A Nanobody Against a DUF3795 Domain-Containing Protein

The target is a DUF3795 domain-containing protein from Candidatus Cloacimonas sp., and the sequence used may be one domain of it. The binder is a nanobody, a single antibody domain that grips its target mainly with three loops, CDR1, CDR2 and CDR3. Everything reported here, structures and outcomes alike, was computed by a model that scores interfaces; nothing was measured. Residues are numbered sequentially along each chain, not by an antibody numbering scheme.

Target sequence: MKKLISACGIDCSKCEAYIATINDDNDLRQKVAVEWSKRYQHQMSHAEINCNACQSEGIKFSWCAKCPIRACATAKGYRTCAECSDLPCDTNKFLYEVAPEALANLKELM

Starting nanobody sequence: QVQLVESGGGLVQAGDSLRVSCAGSGFFDYLLYIGWFRQAPGKEREFVASINIFGGTTYADSVRGRFTISRDNAESMMYLQMNSLKPEDTAVYYCAATWYPIYDPSSEKYYQYWGQGTQVTVSS

Co-folded model of the target and the binder:
Amino acid sequence: MKKLISACGIDCSKCEAYIATINDDNDLRQKVAVEWSKRYQHQMSHAEINCNACQSEGIKFSWCAKCPIRACATAKGYRTCAECSDLPCDTNKFLYEVAPEALANLKELM
Amino acid sequence: QVQLVESGGGLVQAGDSLRVSCAGSGFFDYLLYIGWFRQAPGKEREFVASINIFGGTTYADSVRGRFTISRDNAESMMYLQMNSLKPEDTAVYYCAATWYPIYDPSSEKYYQYWGQGTQVTVSS
């Protein structure tokens, strides 16, 4: 699947919630709901597993909808943090320490 | 930017209760995990408890059943209620947080924001 780079550099094309949403795959939504319910110790139904990816105008998973990184990029008129002269900033620098592929994704856009 | 400031530490007797607080700033209500770590003199810092944005909690075995973590996103606060305190609970308690999705909330390497710590001393 072609990469779908979020504002912070994470590849949304690899997210099972996104994959389930674009394919309208309720079996995959259920699998994700079970996995995330266990991970977060919070009962989630398959009906909550919807995300059209960071950069779309469609629905996003509830946590992703609140993302301050996307809000920052949008407010500056950027599609991603790759356009920001402050990259890596204090908000994002930790992400690139633990997930360096996110920064690599942004560099591919530059 | 997120900043974390602990408060509520102090000197108490064994068997007492104490509540420590962590005040957050910035995008606190986006932080996926917030938790407490502690460091006793001469020891490595250790995990105490964490709470994720959905309300799920994780506790170290040494505090399970005695400590309760809670979170108030509207007020940007996290709390640790410590009951039945023991001298071995004596430590500096640090508030820590991350927005990064992690599978092991007990590992401090995944926490990106840290407070300065508050001293808790439990005398026997």

In the modeled complex, all three loops of the starting nanobody met a largely nonpolar patch of the target, edged with polar and charged residues. In CDR1, Phe27 lay against the target's Pro68 and Thr91, while Tyr30 covered Trp63, Lys66, Cys67 and Pro68 and made a hydrogen bond to Trp63 through its own backbone. Leu32 touched the target's Tyr40 and Trp63. In CDR2, Phe54 sat among the target's Tyr40, His42, Met44 and Phe61, Ile53 rested on Trp63, and the side chain of Asn52 hydrogen-bonded to the backbone of Tyr40. In CDR3, Trp99 met the target's Ile69 and Leu95, Tyr100 met Leu95, Val98 and Ala99, Tyr103 lay on Arg39, and Gln112 touched Phe94. Substitutions were then tried in turn, each on the current lead, which at the outset was this starting design.

The first design carried p.Tyr30Leu and p.Ile53Leu. According to the prediction, the pair made the binder much worse at holding the target, so the current lead stayed as it was. Tyr30 had covered the target's Trp63, Lys66, Cys67 and Pro68, and Ile53 had rested on Trp63. The model could not place the new complex reliably, so no replacement contacts can be read. Both changes fell near Trp63, and the result does not show which one did the harm.

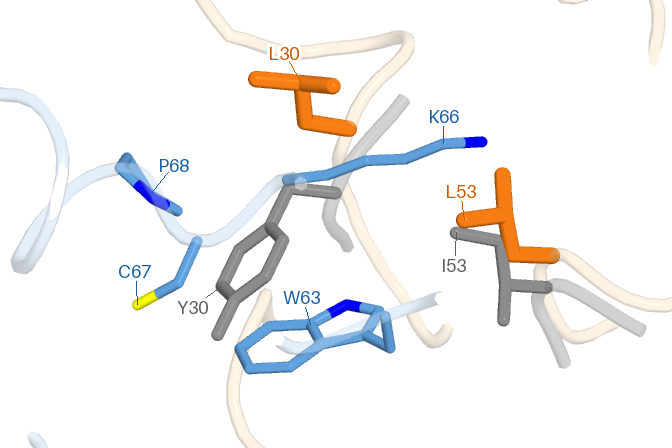
Close-up of p.Tyr30Leu and p.Ile53Leu, with the old side chains in gray, the new ones in orange, and the target's Trp63, Lys66, Cys67 and Pro68 in blue. Only one of the repeated predictions is pictured each time, with dashes for its possible hydrogen bonds; the text goes by what most predictions agree on, which may be fewer bonds.

The next design combined p.Phe54Gly in CDR2 with p.Tyr111Phe in CDR3. The affinity of this variant for the target was estimated to be far lower than that of the current lead, which was kept. Phe54 had filled a site formed by the target's Tyr40, His42, Met44 and Phe61, whereas Tyr111 had only grazed Phe94. The model again gave no dependable placement. Glycine has no side chain to fill the site Phe54 left, which may be the larger loss, but the pair alone cannot prove it.

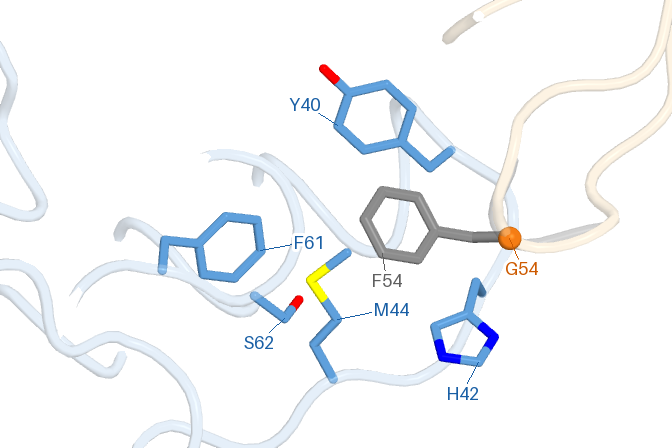
Close-up of p.Phe54Gly laid onto the earlier design's pose, with the target's Tyr40, His42, Met44, Phe61 and Ser62.

Two CDR3 substitutions followed, p.Tyr100Phe and p.Lys109Arg. The modeled complex suggested that together they loosened binding to the target relative to the current lead, and neither was adopted. Tyr100 had touched the target's Leu95, Val98 and Ala99; Phe100 kept only Val98. Lys109 had been at the fringe of Phe94, and Arg109 made no lasting contact. The shrunken nonpolar contact at position 100 is a plausible reason, though the arginine change was not tested separately.

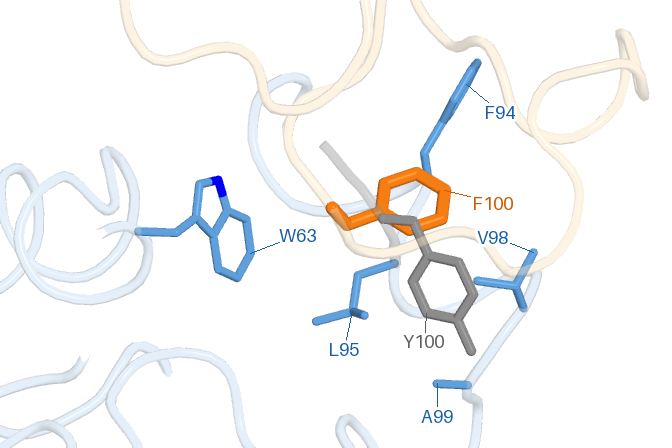
Close-up of p.Tyr100Phe with the target's Trp63, Phe94, Leu95, Val98 and Ala99.

The next design carried p.Thr98Gly and p.Tyr103Val, also in CDR3. Applied to this binder, the pair was predicted to be strongly detrimental to binding the target, and the current lead was unchanged. Thr98 had made slight contact with the target's Phe94, and Tyr103 had lain on Arg39. No trustworthy placement emerged for the variant, so the contacts do not say why it failed. Glycine may have made the loop more flexible, but the two changes cannot be separated here.

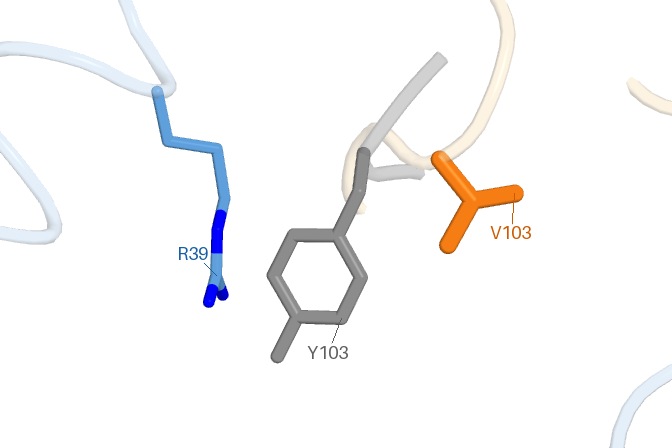
Close-up of p.Tyr103Val with the target's Arg39.

Position 103 was changed again in the next design, which paired p.Ile102Pro with p.Tyr103Glu. With both in place, the complex with the target was predicted to form more readily, and Pro102 and Glu103 were carried forward in the current lead. Ile102 had made no lasting contact, and neither did Pro102. Tyr103 had lain on the target's Arg39, while Glu103 settled on nothing. The contacts therefore do not account for the gain. A negative charge in the neighborhood of Arg39 may be favorable even without a defined salt bridge, but proline's stiffening of the loop could equally have contributed.

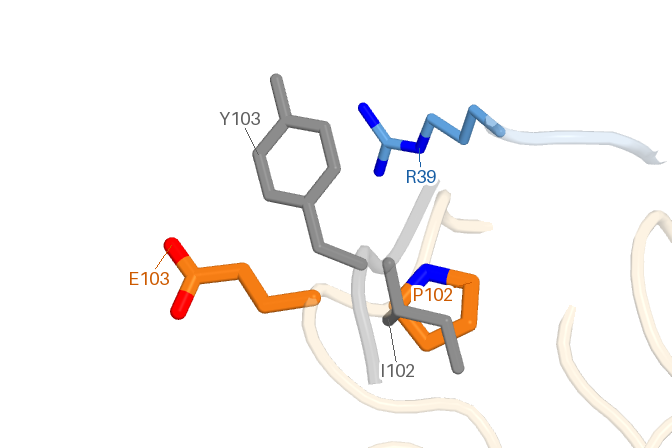
Close-up of p.Tyr103Glu and p.Ile102Pro with the target's Arg39.

In CDR1, p.Phe27Trp was tried alone. According to the prediction, it made the binder no better or worse at holding the target, and Phe27 was retained. Phenylalanine and tryptophan both lay against the target's Pro68 and Thr91. Both are large, nonpolar and aromatic, which probably explains why the exchange mattered so little.

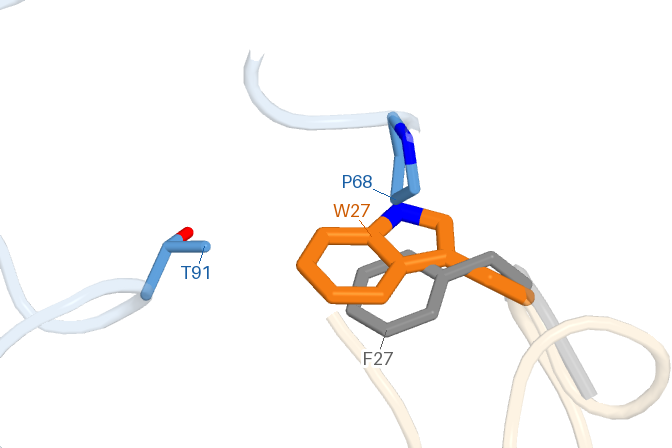
Close-up of p.Phe27Trp with the target's Pro68 and Thr91.

The following design changed two neighbors in CDR2, p.Thr57Ile and p.Thr58Asp. The variant's affinity for the target was estimated to be higher than that of the current lead, so Ile57 and Asp58 were carried forward. The backbone of residue 57 hydrogen-bonded to the target's Gln41 before and after the change. Thr58 had scarcely met Gln41, whereas Asp58 formed a hydrogen bond with it. Elsewhere, the binder's Tyr100 gained contact with the target's Ile10. The new polar contact at Gln41 may have helped, but the share owed to each substitution is unknown.

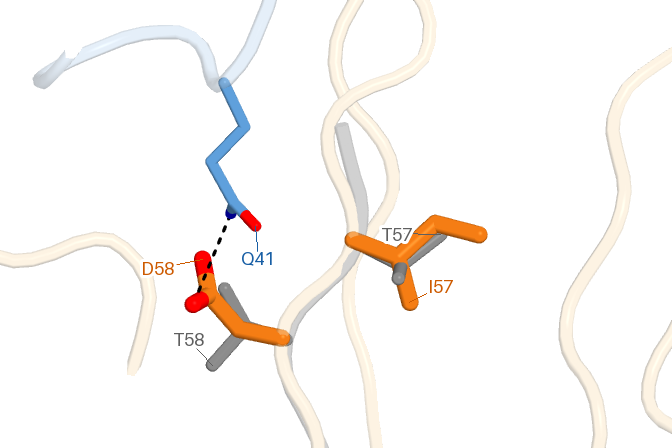
Close-up of p.Thr57Ile and p.Thr58Asp with the target's Gln41.

Attention returned to CDR1 with p.Tyr30His. The modeled complex suggested that this substitution, versus the current lead, loosened binding to the target greatly, and Tyr30 stayed. The histidine side chain hydrogen-bonded to the backbone of the target's Lys66 and touched that residue, but contact with Trp63, Cys67 and Pro68 was gone. The binder's Trp99 gained Pro68, yet Phe27 lost Thr91, and Leu32 and Asn52 both lost their packing against Tyr40. The weakened hold of these neighbors may have mattered as much as the change at position 30 itself.

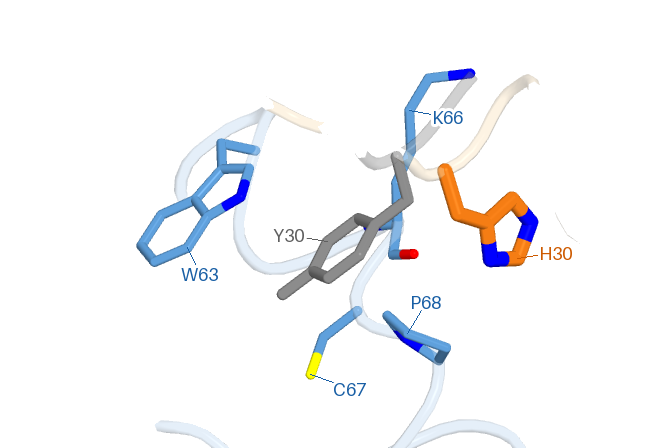
Close-up of p.Tyr30His with the target's Trp63, Lys66, Cys67 and Pro68.

The next design joined p.Phe27Asn in CDR1 to p.Tyr113Asn in CDR3. Applied to this binder, the pair was predicted to be detrimental to binding the target, and it was not kept. Phe27 had lain on the target's Pro68 and Thr91; Asn27 only skimmed Lys66. Tyr113 had lightly met Thr91, and Asn113 held nothing steadily. The binder's Asp29 gained a salt bridge with Lys66 and Phe54 gained Trp63, but Tyr30 lost its backbone hydrogen bond to Trp63 and its contacts with Trp63 and Cys67. Small, polar asparagine is probably a poor stand-in for an aromatic ring on this nonpolar surface, although the two sites were not tested apart.

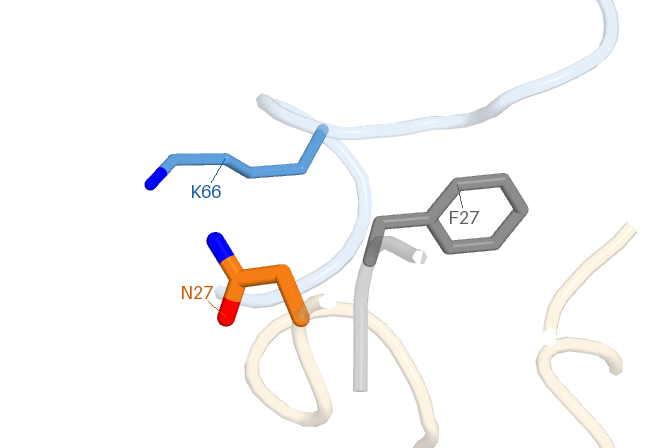
Close-up of p.Phe27Asn, with the old binder laid onto the new pose, and the target's Lys66.

Another CDR1 design carried p.Tyr30Asp and p.Leu32Phe. With these substitutions the complex with the target was predicted to form far less readily, and the current lead was left alone. Phe32 kept the contacts of Leu32 with the target's Tyr40 and Trp63. Asp30, by contrast, lost nearly everything Tyr30 had held and came only marginally near Lys66. New contacts from the binder's Trp99 to Pro68 and Tyr110 to Val98 came with losses at Phe27, Asn52 and Tyr100. A negative charge without a firm partner beside a nonpolar surface is a likely cost, but Phe32 cannot be ruled out as a contributor.

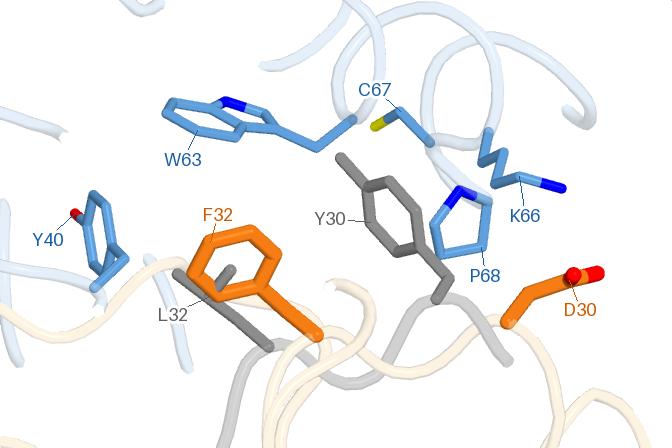
Close-up of p.Tyr30Asp and p.Leu32Phe with the target's Tyr40, Trp63, Lys66, Cys67 and Pro68.

In CDR2, p.Phe54Leu was tested by itself. According to the prediction, it made the binder much worse at holding the target, and Phe54 remained. Leu54 kept the backbone hydrogen bond to the target's His42 and its contact there, and it gained Trp63, but it lost Tyr40, Met44 and Phe61. Phe27 and Tyr30 of the binder also gave up contacts with Thr91 and Trp63. Leucine is nonpolar too, so the missing size and aromatic ring are the likelier reason.

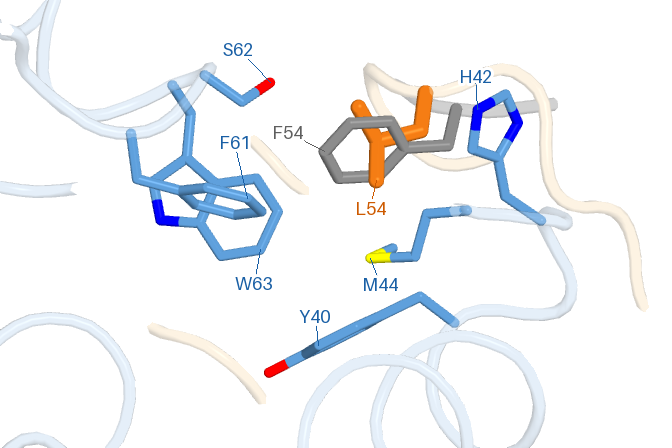
Close-up of p.Phe54Leu with the target's Tyr40, His42, Met44, Phe61, Ser62 and Trp63.

The next design carried p.Thr98Val and p.Tyr100Leu in CDR3. The variant's affinity for the target was estimated to be close to that of the current lead, and neither substitution was adopted. Val98 made fuller contact with the target's Phe94 than Thr98 had. Tyr100 had touched Ile10, Leu95 and Val98, while Leu100 met Phe94 and Leu95. The binder's Trp99 gained Trp63, and the side chain of Gln112 gained hydrogen bonds to the backbones of Asp90 and Thr91. These gains may have offset the contacts lost at position 100.

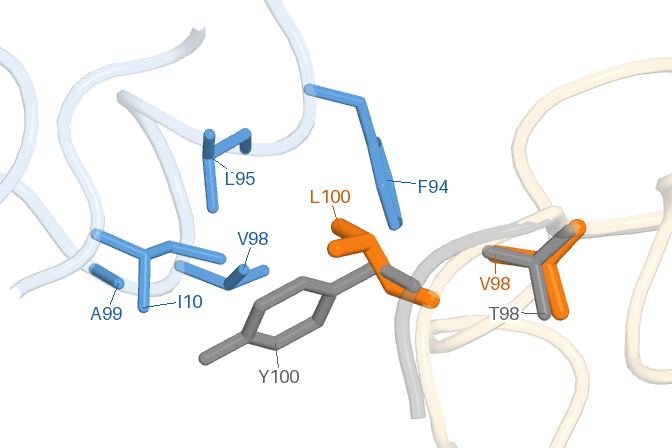
Close-up of p.Tyr100Leu and p.Thr98Val with the target's Ile10, Phe94, Leu95, Val98 and Ala99.

Position 100 was then changed alone, by p.Tyr100Ile. The modeled complex suggested that this substitution, versus the current lead, did not change binding to the target, and Tyr100 was retained. Ile100 gave up Ile10, gained Phe94, and kept Leu95 and Val98. A nonpolar side chain that still reaches Leu95 appears to be enough here, which also fits the leucine result.

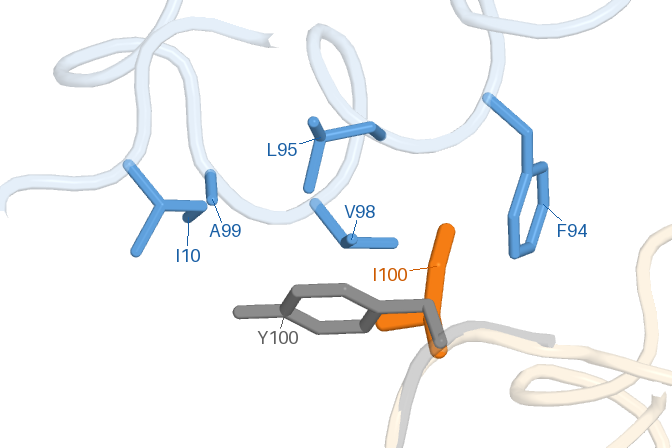
Close-up of p.Tyr100Ile with the target's Ile10, Phe94, Leu95, Val98 and Ala99.

The next design combined p.Leu32Ala in CDR1 with p.Ile57Thr, which restored the original residue in CDR2. Applied to this binder, the pair was predicted to be strongly detrimental to binding the target, so Leu32 and Ile57 stayed. Thr57 kept the backbone hydrogen bond to the target's Gln41. Ala32 lost both Tyr40 and Trp63, and the binder's Phe27 and Tyr30 lost contacts as well. Phe54 gained Ser62 and Trp63, and Tyr110 gained Val98. Alanine's small side chain is the likelier source of the harm, though the pair was not separated.

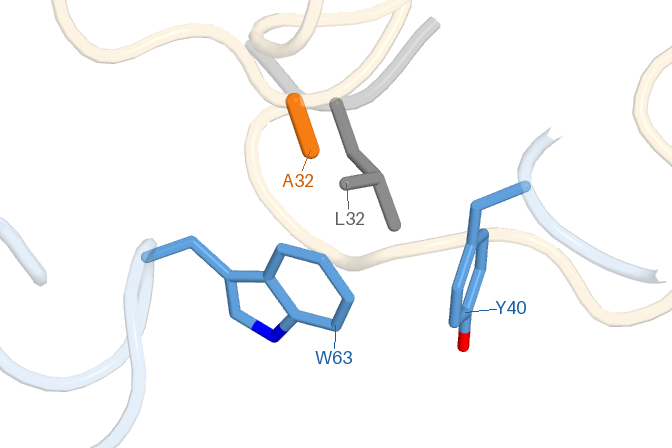
Close-up of p.Leu32Ala with the target's Tyr40 and Trp63.

The following design carried p.Tyr30Phe in CDR1 and p.Gln112Ala in CDR3. With both present, the complex with the target was predicted to form more readily, and Phe30 and Ala112 joined the current lead. Phe30 kept every contact of Tyr30, including the backbone hydrogen bond to the target's Trp63, and Ala112 still touched Phe94. The side chain of the binder's Tyr113 gained a hydrogen bond to the backbone of Thr91. Removing polar groups from a nonpolar surface may have helped, but the gain cannot be assigned to either substitution.

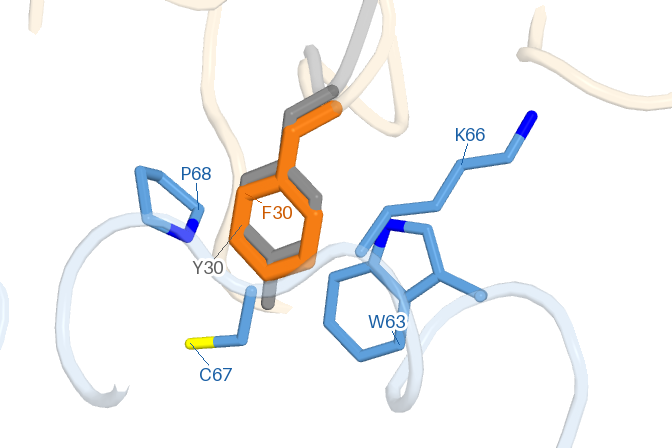
Close-up of p.Tyr30Phe with the target's Trp63, Lys66, Cys67 and Pro68.

Next came p.Tyr111Val in CDR3. According to the prediction, it made the binder no better or worse at holding the target, and Tyr111 was kept. Both residues made only light contact with the target's Phe94. The binder's Tyr100 gained Phe94 and Tyr110 gained Val98, while Tyr100 lost Ile10, and Trp99 and Tyr113 lost hydrogen bonds to the backbone of Thr91. Position 111 lies at the margin of the interface, which probably explains its tolerance.

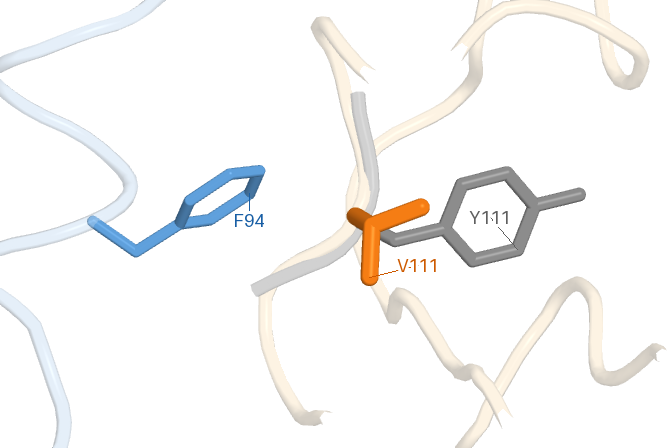
Close-up of p.Tyr111Val with the target's Phe94.

The substitution p.Phe54Gly was then tried without a partner. The variant's affinity for the target was estimated to be far lower than that of the current lead, and Phe54 was kept. Once more the model gave no dependable placement. Removing the side chain that met the target's Tyr40, His42, Met44 and Phe61 was thus enough, by itself, for a large predicted loss.

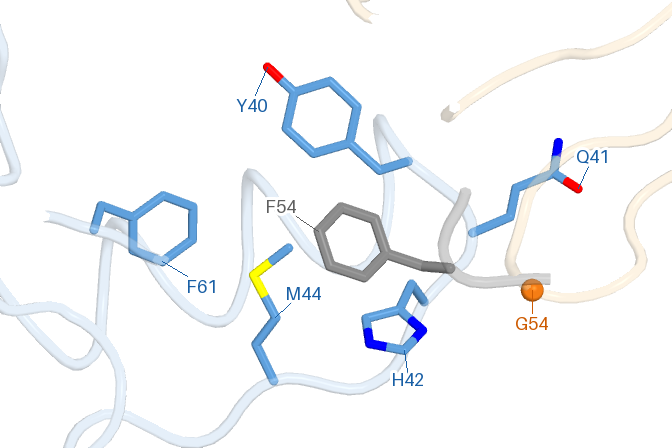
Close-up of p.Phe54Gly with the target's Tyr40, Gln41, His42, Met44 and Phe61.

Position 30 was changed once more, by p.Phe30Ser. The modeled complex suggested that this substitution, versus the current lead, tightened binding to the target, and Ser30 was carried forward. The serine side chain hydrogen-bonded to the backbone of the target's Lys66 and touched that residue, while the contacts of Phe30 with Trp63, Cys67 and Pro68 were lost. The binder's Phe27 gained Lys66 and Ala71 but lost Thr91, and Leu31 gained Pro68. Asn52 lost its packing on Tyr40, and Trp99 its hydrogen bond to Thr91. His30 had made the same direct contacts as Ser30 and fared badly, so those contacts alone do not explain the gain; the new ones at Phe27 and Leu31 may contribute.

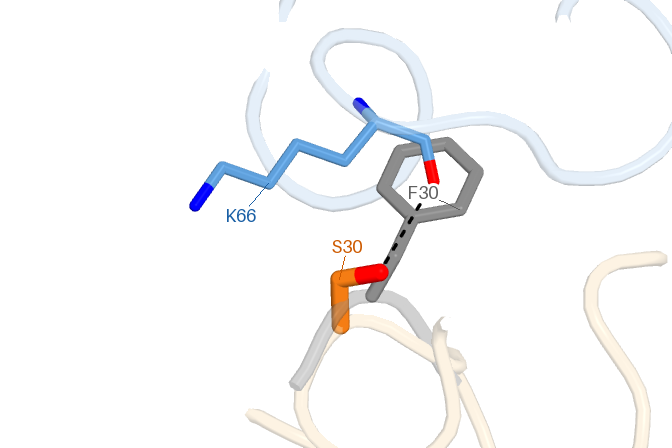
Close-up of p.Phe30Ser, with the old binder laid onto the new pose, and the target's Lys66.

This last design was the overall best, and it was predicted to bind far better than the starting nanobody. It differed from the start by p.Tyr30Ser, p.Thr57Ile, p.Thr58Asp, p.Ile102Pro, p.Tyr103Glu and p.Gln112Ala.

Final nanobody sequence: QVQLVESGGGLVQAGDSLRVSCAGSGFFDSLLYIGWFRQAPGKEREFVASINIFGGIDYADSVRGRFTISRDNAESMMYLQMNSLKPEDTAVYYCAATWYPPEDPSSEKYYAYWGQGTQVTVSS

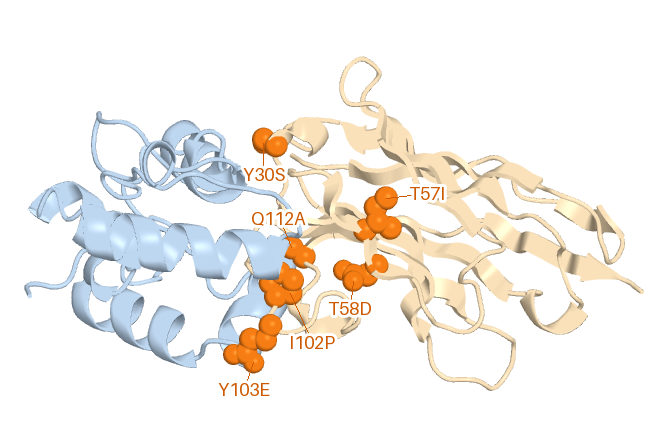
The whole final complex, with the target in pale blue, the binder in pale orange, and the side chains that differ from the start shown as orange spheres.

Taken together, the predictions favor a binder that covers this target's nonpolar patch with a few well-placed large side chains. Phe54 is the clearest case: it needs to be large and aromatic among the target's Tyr40, His42, Met44 and Phe61, since leucine and glycine each caused a large predicted loss alone. Position 27 favors an aromatic residue near Pro68, with phenylalanine and tryptophan equivalent; asparagine looked unsuitable, though it was tested only with a second change. Leu32 appears worth keeping against Tyr40 and Trp63, with the same caution about its alanine variant. In the final model, Trp99 was the broadest CDR3 contact, touching Cys8, Ile10, Pro68, Ile69, Phe94 and Leu95, but it was never varied.

Position 100 accepts tyrosine or isoleucine, and probably leucine, provided contact with Leu95 is kept. Position 30 is less predictable. Serine was favored alone and phenylalanine within a favorable pair, whereas histidine alone was strongly disfavored, as were the pairs containing aspartate or leucine, so neither size nor polarity alone makes a safe rule. At the edges, the predictions favor Ile57 with Asp58 near Gln41, and Pro102 with Glu103 near Arg39, each as a pair whose parts remain untested. What they most clearly advise against is shrinking Phe54, and judging a substitution by its own contacts without checking what its neighbors lose.